Interviewer: Which surface of the target does this minibinder cover?

Designer: It lies across a patch of loops and the C-terminal helix of MazF, a toxin from Leptotrichiaceae. Every structure and binding effect described here is computed, not measured.

Interviewer: The target sequence is: MSYKKYEILLINYDPFVGTEITKTRPNIVISSDIYNKLSNQLIAAPITSVHRQWGTRIDIDTKKTKGQIALDQMRSISSVRIVKKLDTLKDEETKKKITETLEIIFE

The 73-residue binder starts as: MTEEERAALRSREGYELGRRLVEKLGAGTSSPEDYREFVSNLINVLRPFAETNPRARGALDWLLEEQRRLDAQ

Structure prediction before any mutation:
């Protein structure tokens, strides 16, 4: 089962997989559908309630998820850490802000 | 131009880019502690790419030097 770009996933951050889950965070998938299909890892950024006035922070408000996408905290995450899908980002303006910020970081 | 010369050029370009990234994306930082966290987070974003991307290597080098400057304060 492959995950899609812009899906919002609940990710287990606990250091030991298979134990009681006590640290989960919503993350938005920013890696491409092709990358996600070919890899057992995703590139994703957490969605946080801690607001910063940084250019790497993008406001998001979907039916199930509200906060800031923290592109300054994006990382590669193993698909085994995925607990469940929460939502999918549909707003095209927000998607454009993500793309523009990533282009600045990786020019 | 050799591959080594090409990589060196891209690394130098990346070093200047690192400075510009902080200027563009960190302009809203509100305190020295806020700025330090922003720099630290960008270091963590770029570090995995630096082994294979000379431009990312250069940007990482600038960010690490900036972190050292902040730590010396």
């Amino acid at each position: 089962m492959s995950y899609k770009k812009y899906e919002i996933l609940l990710i287990n951050y606990d250091p030991f997989v298979g134990t009681e889950i006590t640290k989960t965070r919503p993350n938005i998938v920013i890696s491409s559908d092709i990358y996600n299909k070919l890899s057992n890892q995703l590139i994703a950024a957490p969605i946080t309630s801690v607001h910063r006035q940084w250019g790497t922070r993008i406001d998001i408000d979907t039916k199930k998820t509200k906060g800031q996408i923290a592109l300054d905290q994006m990382r590669s995450i193993s698909s085994v850490r995925i607990v469940k899908k929460l939502d999918t980002l549909k707003d095209e303006e927000t998607k454009k802000k993500i793309t523009e910020t990533l282009e600045i970081i990786f020019e | 131009m050799t591959e080594e010369e090409r990589a060196a050029l891209r690394s130098r370009e990346g070093y200047e880019l690192g400075r510009r990234l902080v200027e563009k994306l960190g302009a809203g930082t509100s305190s020295p502690e806020d700025y330090r966290e922003f720099v630290s987070n960008l270091i963590n974003v770029l570090r995995p790419f630096a082994e294979t991307n000379p431009r990312a290597r250069g940007a990482l080098d600038w960010l690490l030097e900036e972190q050292r400057r902040l730590d010396a304060q």

What does the mutation L17I do?

Designer: It ranks about the same, so the parent sequence, meaning the best design so far, keeps leucine. In the binder's first helix, either isomer rests against the target's E107.

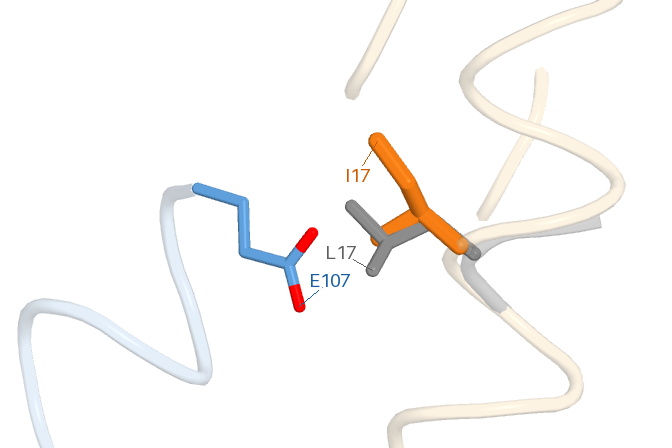
L17I beside target E107, with the old side chain gray, the new one orange and the target blue. The close-ups each come from a single predicted structure, whose polar contacts are dashed; the text follows the consensus of the predictions, so the two can differ.

Interviewer: And S31T?

Designer: The ranking hardly moves, and serine stays. Neither residue makes lasting contact with the target from this binder loop.

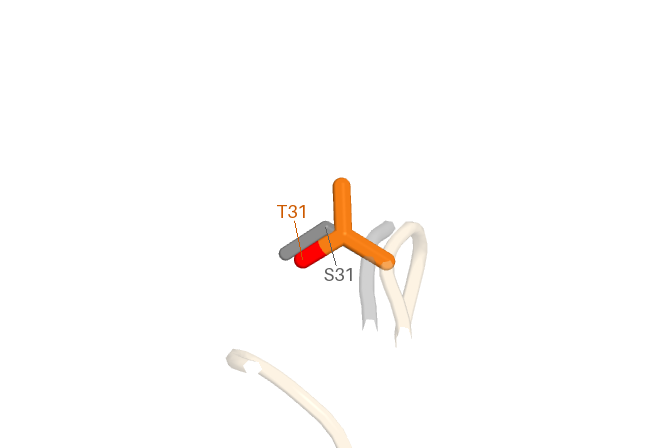
S31T, with no target residue near enough to draw.

Interviewer: What about L21I, E37M and V45K together?

Designer: That mutant is far inferior by the score and cannot be placed reliably on the target. In the parent sequence, L21 touches target I104 and I105, E37 forms a salt bridge with target R52, and V45 meets target D72 and M74. Losing the charge pair or burying a lysine could be costly, but the effects cannot be separated.

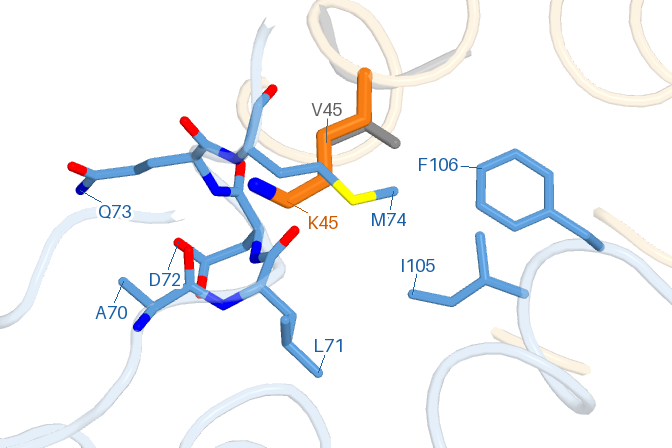
V45K laid onto the earlier pose, with target D72, M74, I105 and F106.

Interviewer: How do A27P, F49Y and E65V fare?

Designer: They rank higher, and all three enter the parent sequence. P27 gives the binder loop a contact with target W54 that alanine lacks, Y49 keeps phenylalanine's contact with target F106, and position 65, in the third helix, stays off the interface. Binder F38 also gains target T56, while binder T29 loses its contact with W54 and binder D34 its hydrogen bond there. No single mutation can take the credit.

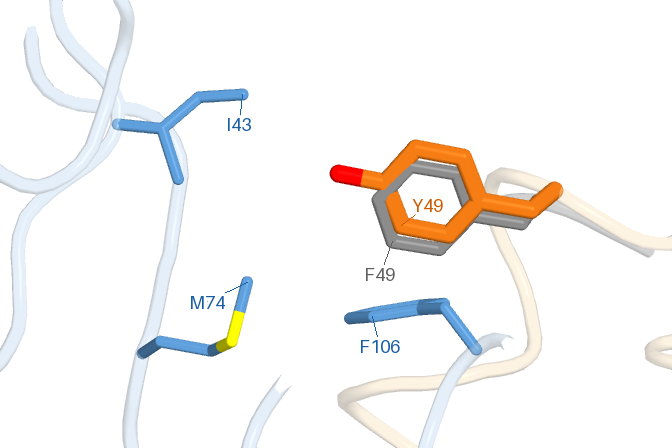
F49Y with target I43, M74 and F106.

Interviewer: What happens with N41M?

Designer: It ranks far lower, with no dependable binding mode. N41, in the binder's second helix, hydrogen-bonds to target D72. Methionine's side chain cannot donate that bond, which may leave the carboxylate without a partner.

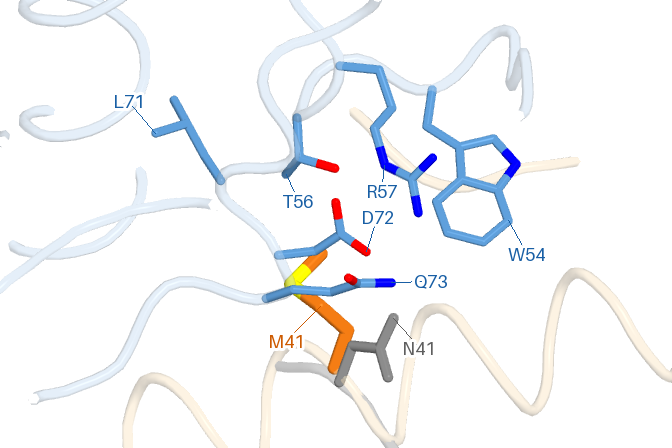
N41M laid onto the earlier pose, near target W54, R57 and D72.

Interviewer: And L17M?

Designer: It is about level by the score and is not kept. Methionine meets target E107 as leucine does, suggesting that this position accepts several hydrophobic shapes.

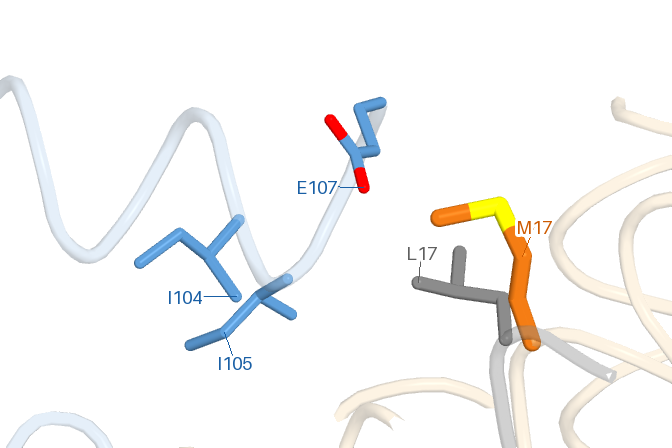
L17M with target I104, I105 and E107.

Interviewer: What comes of combining P27Y, F38I and N41Y?

Designer: The mutant ranks far lower, and its placement is uncertain. Binder P27 and F38 normally lie against target W54, while N41 bonds to target D72. Tyrosine may be too large to replace that asparagine, though any of the three mutations could contribute.

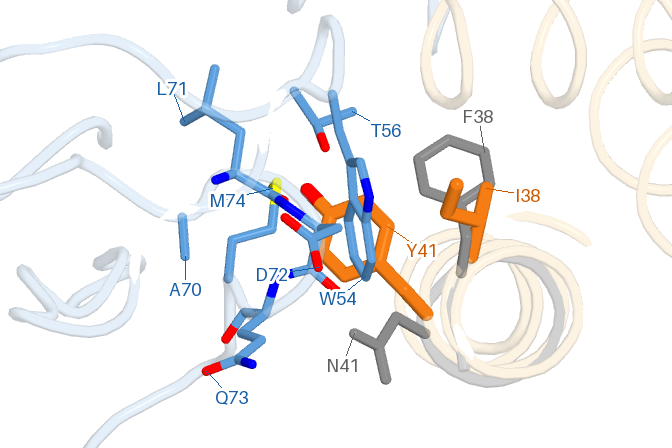
N41Y and F38I laid onto the earlier pose, near target W54, T56 and D72.

Interviewer: How about R55Y?

Designer: By the score it is far inferior, and no reliable complex emerges. R55, in the binder's third helix, only grazes target E107, so direct contact explains little. Its positive charge may complement that acidic end of the target.

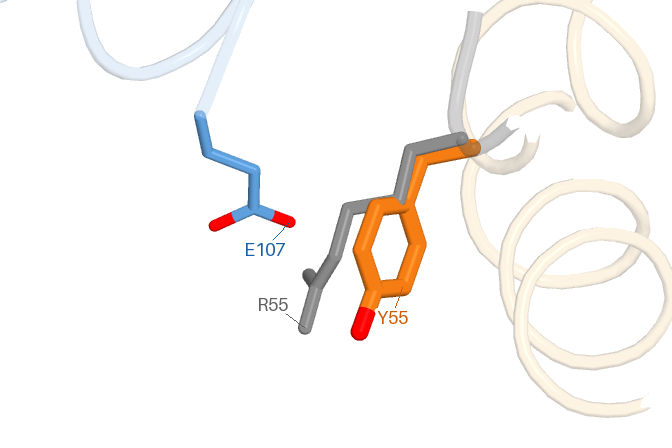
R55Y beside target E107.

Interviewer: What does L42N do?

Designer: It ranks far lower. Leucine, in the second helix, brushes target D72; asparagine brushes both D72 and T56, and binder L21 loses target I104. A polar amide may disturb hydrophobic packing that supports the binding face.

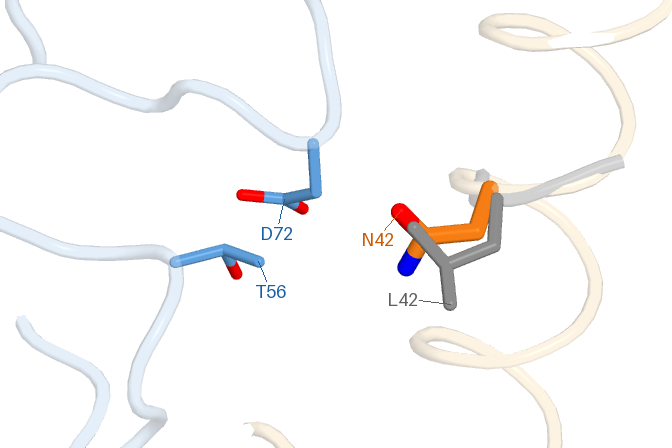
L42N with target T56 and D72.

Interviewer: And F38I alone?

Designer: This mutant is far inferior by the score. Isoleucine still touches target W54 but trades T56 for D72, and binder K24 gains a salt bridge to target E107. The broad phenyl ring probably fills the space by W54 and T56 better than a short, branched chain.

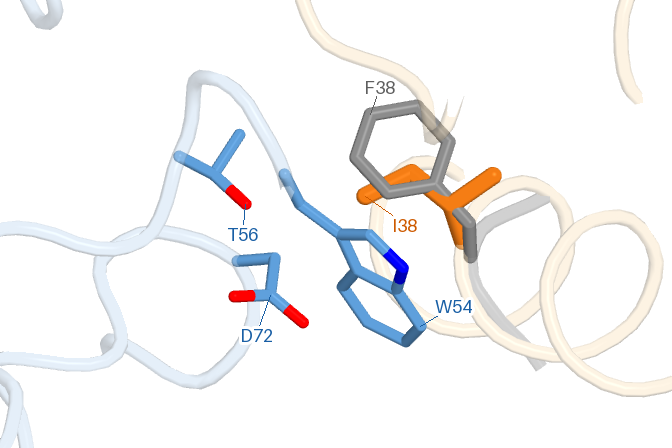
F38I with target W54, T56 and D72.

Interviewer: Where does L25T land?

Designer: Far lower in the ranking, without a trustworthy placement. L25, at the end of the first helix, makes a backbone-to-backbone hydrogen bond with target G55 and nestles among T56, T101, I104 and I105. Threonine is probably too short and polar for that pocket.

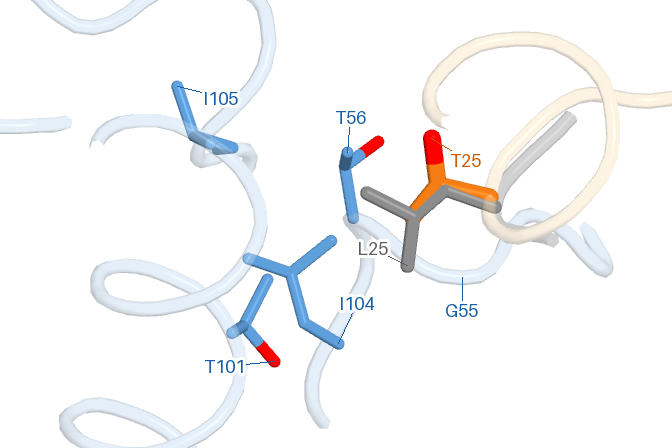
L25T with target G55, T56, T101, I104 and I105.

Interviewer: What about N41L?

Designer: It ranks far lower, and its binding mode is unresolved. Leucine is close to asparagine in size, so the missing hydrogen bond to target D72 is a likelier cause than bulk, consistent with N41M.

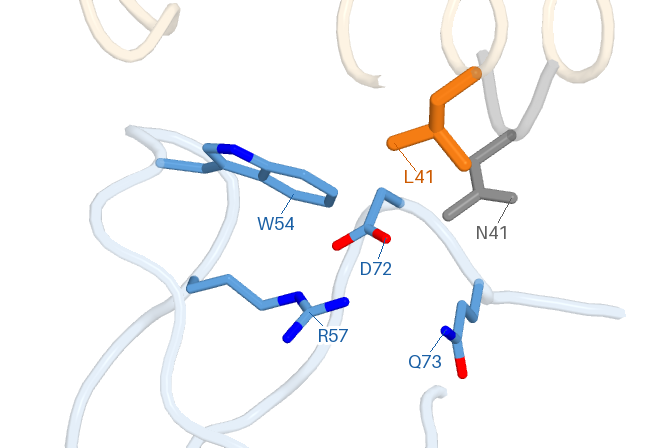
N41L with target W54, R57, D72 and Q73.

Interviewer: And L42V?

Designer: It roughly ties with the parent sequence, which keeps leucine. Both residues only skim target D72. Binder L21 loses target I104 here too, so polarity explains the L42N result more plausibly than that lost contact does.

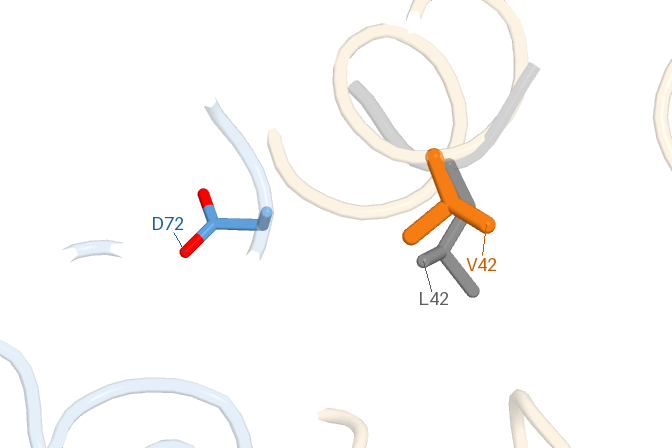
L42V beside target D72.

Interviewer: How do L17I, L21F and N41L do together?

Designer: They are far inferior by the score, with no settled position on the target. The original residues touch target E107, the I104 and I105 pair, and D72, respectively. N41L alone produces such a drop, so this says little about L21F.

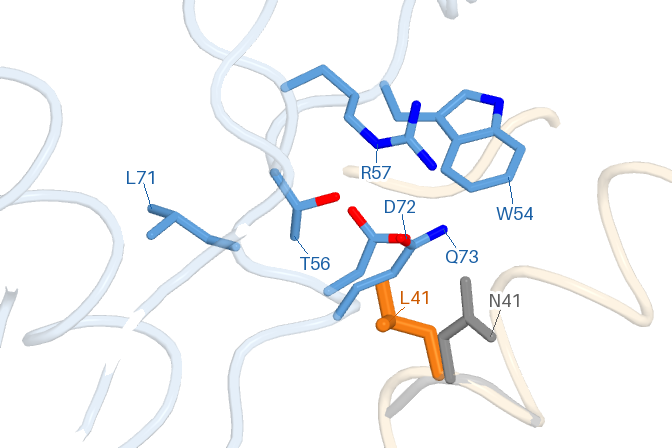
N41L laid onto the earlier pose, near target W54, R57 and D72.

Interviewer: What is the effect of L46H?

Designer: It ranks higher and joins the parent sequence. From the second helix, histidine keeps leucine's contact with target F106 and adds a hydrogen bond to the backbone of target I105. Binder L42 also settles against target D72. Backbone groups at a helix end often lack partners, which may favor a ring that can both pack and hydrogen-bond.

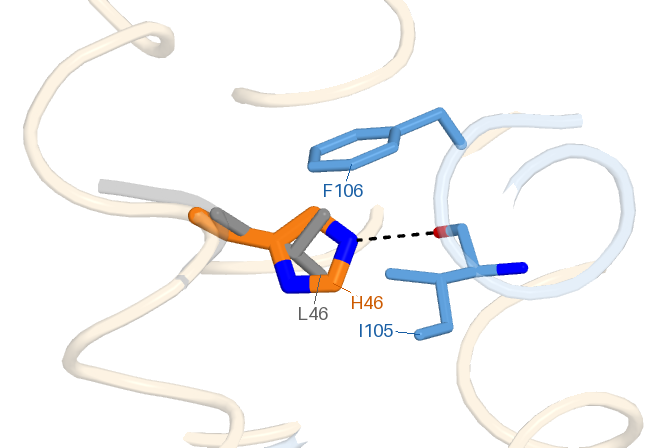
L46H with target I105 and F106.

Interviewer: And L25V, E37T and H46I?

Designer: That combination ranks far lower and yields no credible placement. Valine shortens the side chain facing target T101 and I104, threonine removes the charge paired with target R52, and isoleucine's side chain cannot hydrogen-bond to target I105. Each is a plausible cause, but none is isolated.

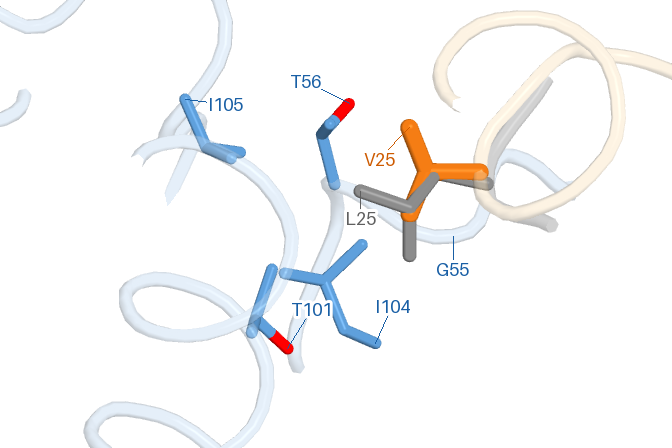
L25V with target G55, T56, T101, I104 and I105.

Interviewer: What does G14P do?

Designer: It is superior by the score and is carried forward. Neither residue holds a target contact from this site in the first helix. Elsewhere, binder R55 closes onto target E107, while binder L21 leaves target I104 and I105. Proline restricts the backbone and might reshape the helix, but the contacts do not clearly explain the gain.

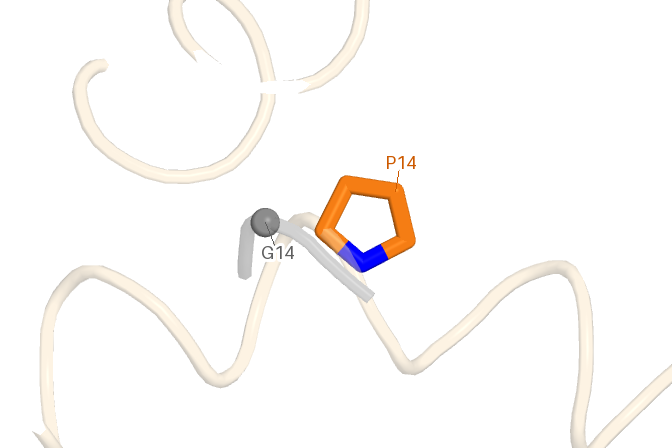
G14P, with no target residue near enough to draw.

Interviewer: How about E37W, F38W and H46S?

Designer: The mutant ranks far lower. Both tryptophans touch target W54, but position 37 loses its salt bridge to R52 and position 38 its contact with T56. Serine only grazes target I105, giving up the hydrogen bond and the F106 contact. Binder L17 and K24 also let go of target E107. New backbone bonds to target G55 and T56 apparently do not compensate.

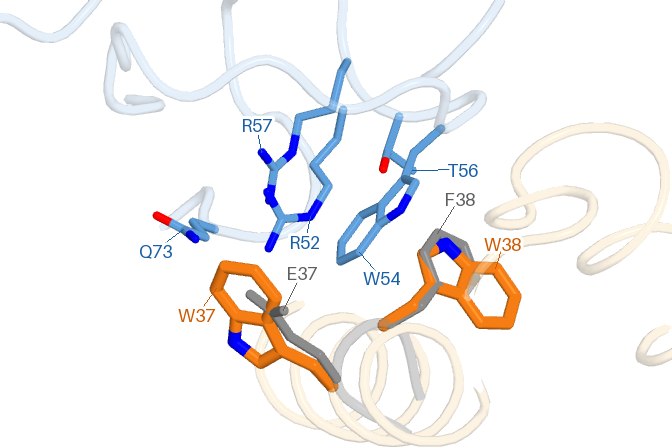
E37W and F38W with target R52, W54, T56, R57 and Q73.

Interviewer: Which design is best overall?

Designer: The one carrying G14P, A27P, L46H, F49Y and E65V. It ranks far higher than the start, and its interface is predicted with confidence. Its sequence is: MTEEERAALRSREPYELGRRLVEKLGPGTSSPEDYREFVSNLINVHRPYAETNPRARGALDWLLVEQRRLDAQ

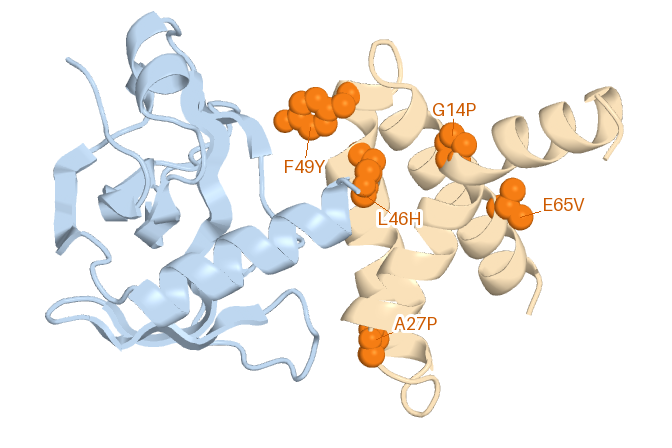
The final complex, with the target pale blue, the binder pale orange and the changed side chains as orange spheres.

Interviewer: So what does this target want from a binder?

Designer: The predictions favor leucine at binder position 25, between the target's T56 and its C-terminal helix, and phenylalanine at 38, against W54 and T56. They also favor well-placed hydrogen bonds: asparagine at 41 for target D72, and histidine at 46 for the backbone of target I105. Arginine at 55 suits target E107. Glutamate at 37 for target R52, proline at 27 for W54 and an aromatic ring at 49 for F106 fit too, though those positions change only in combinations.

Binder positions 17 and 42 tolerate the aliphatic or methionine swaps tried at each. The predictions argue against a hydrophobic residue at 41, a small polar one at 25 or 42, isoleucine at 38 and tyrosine at 55.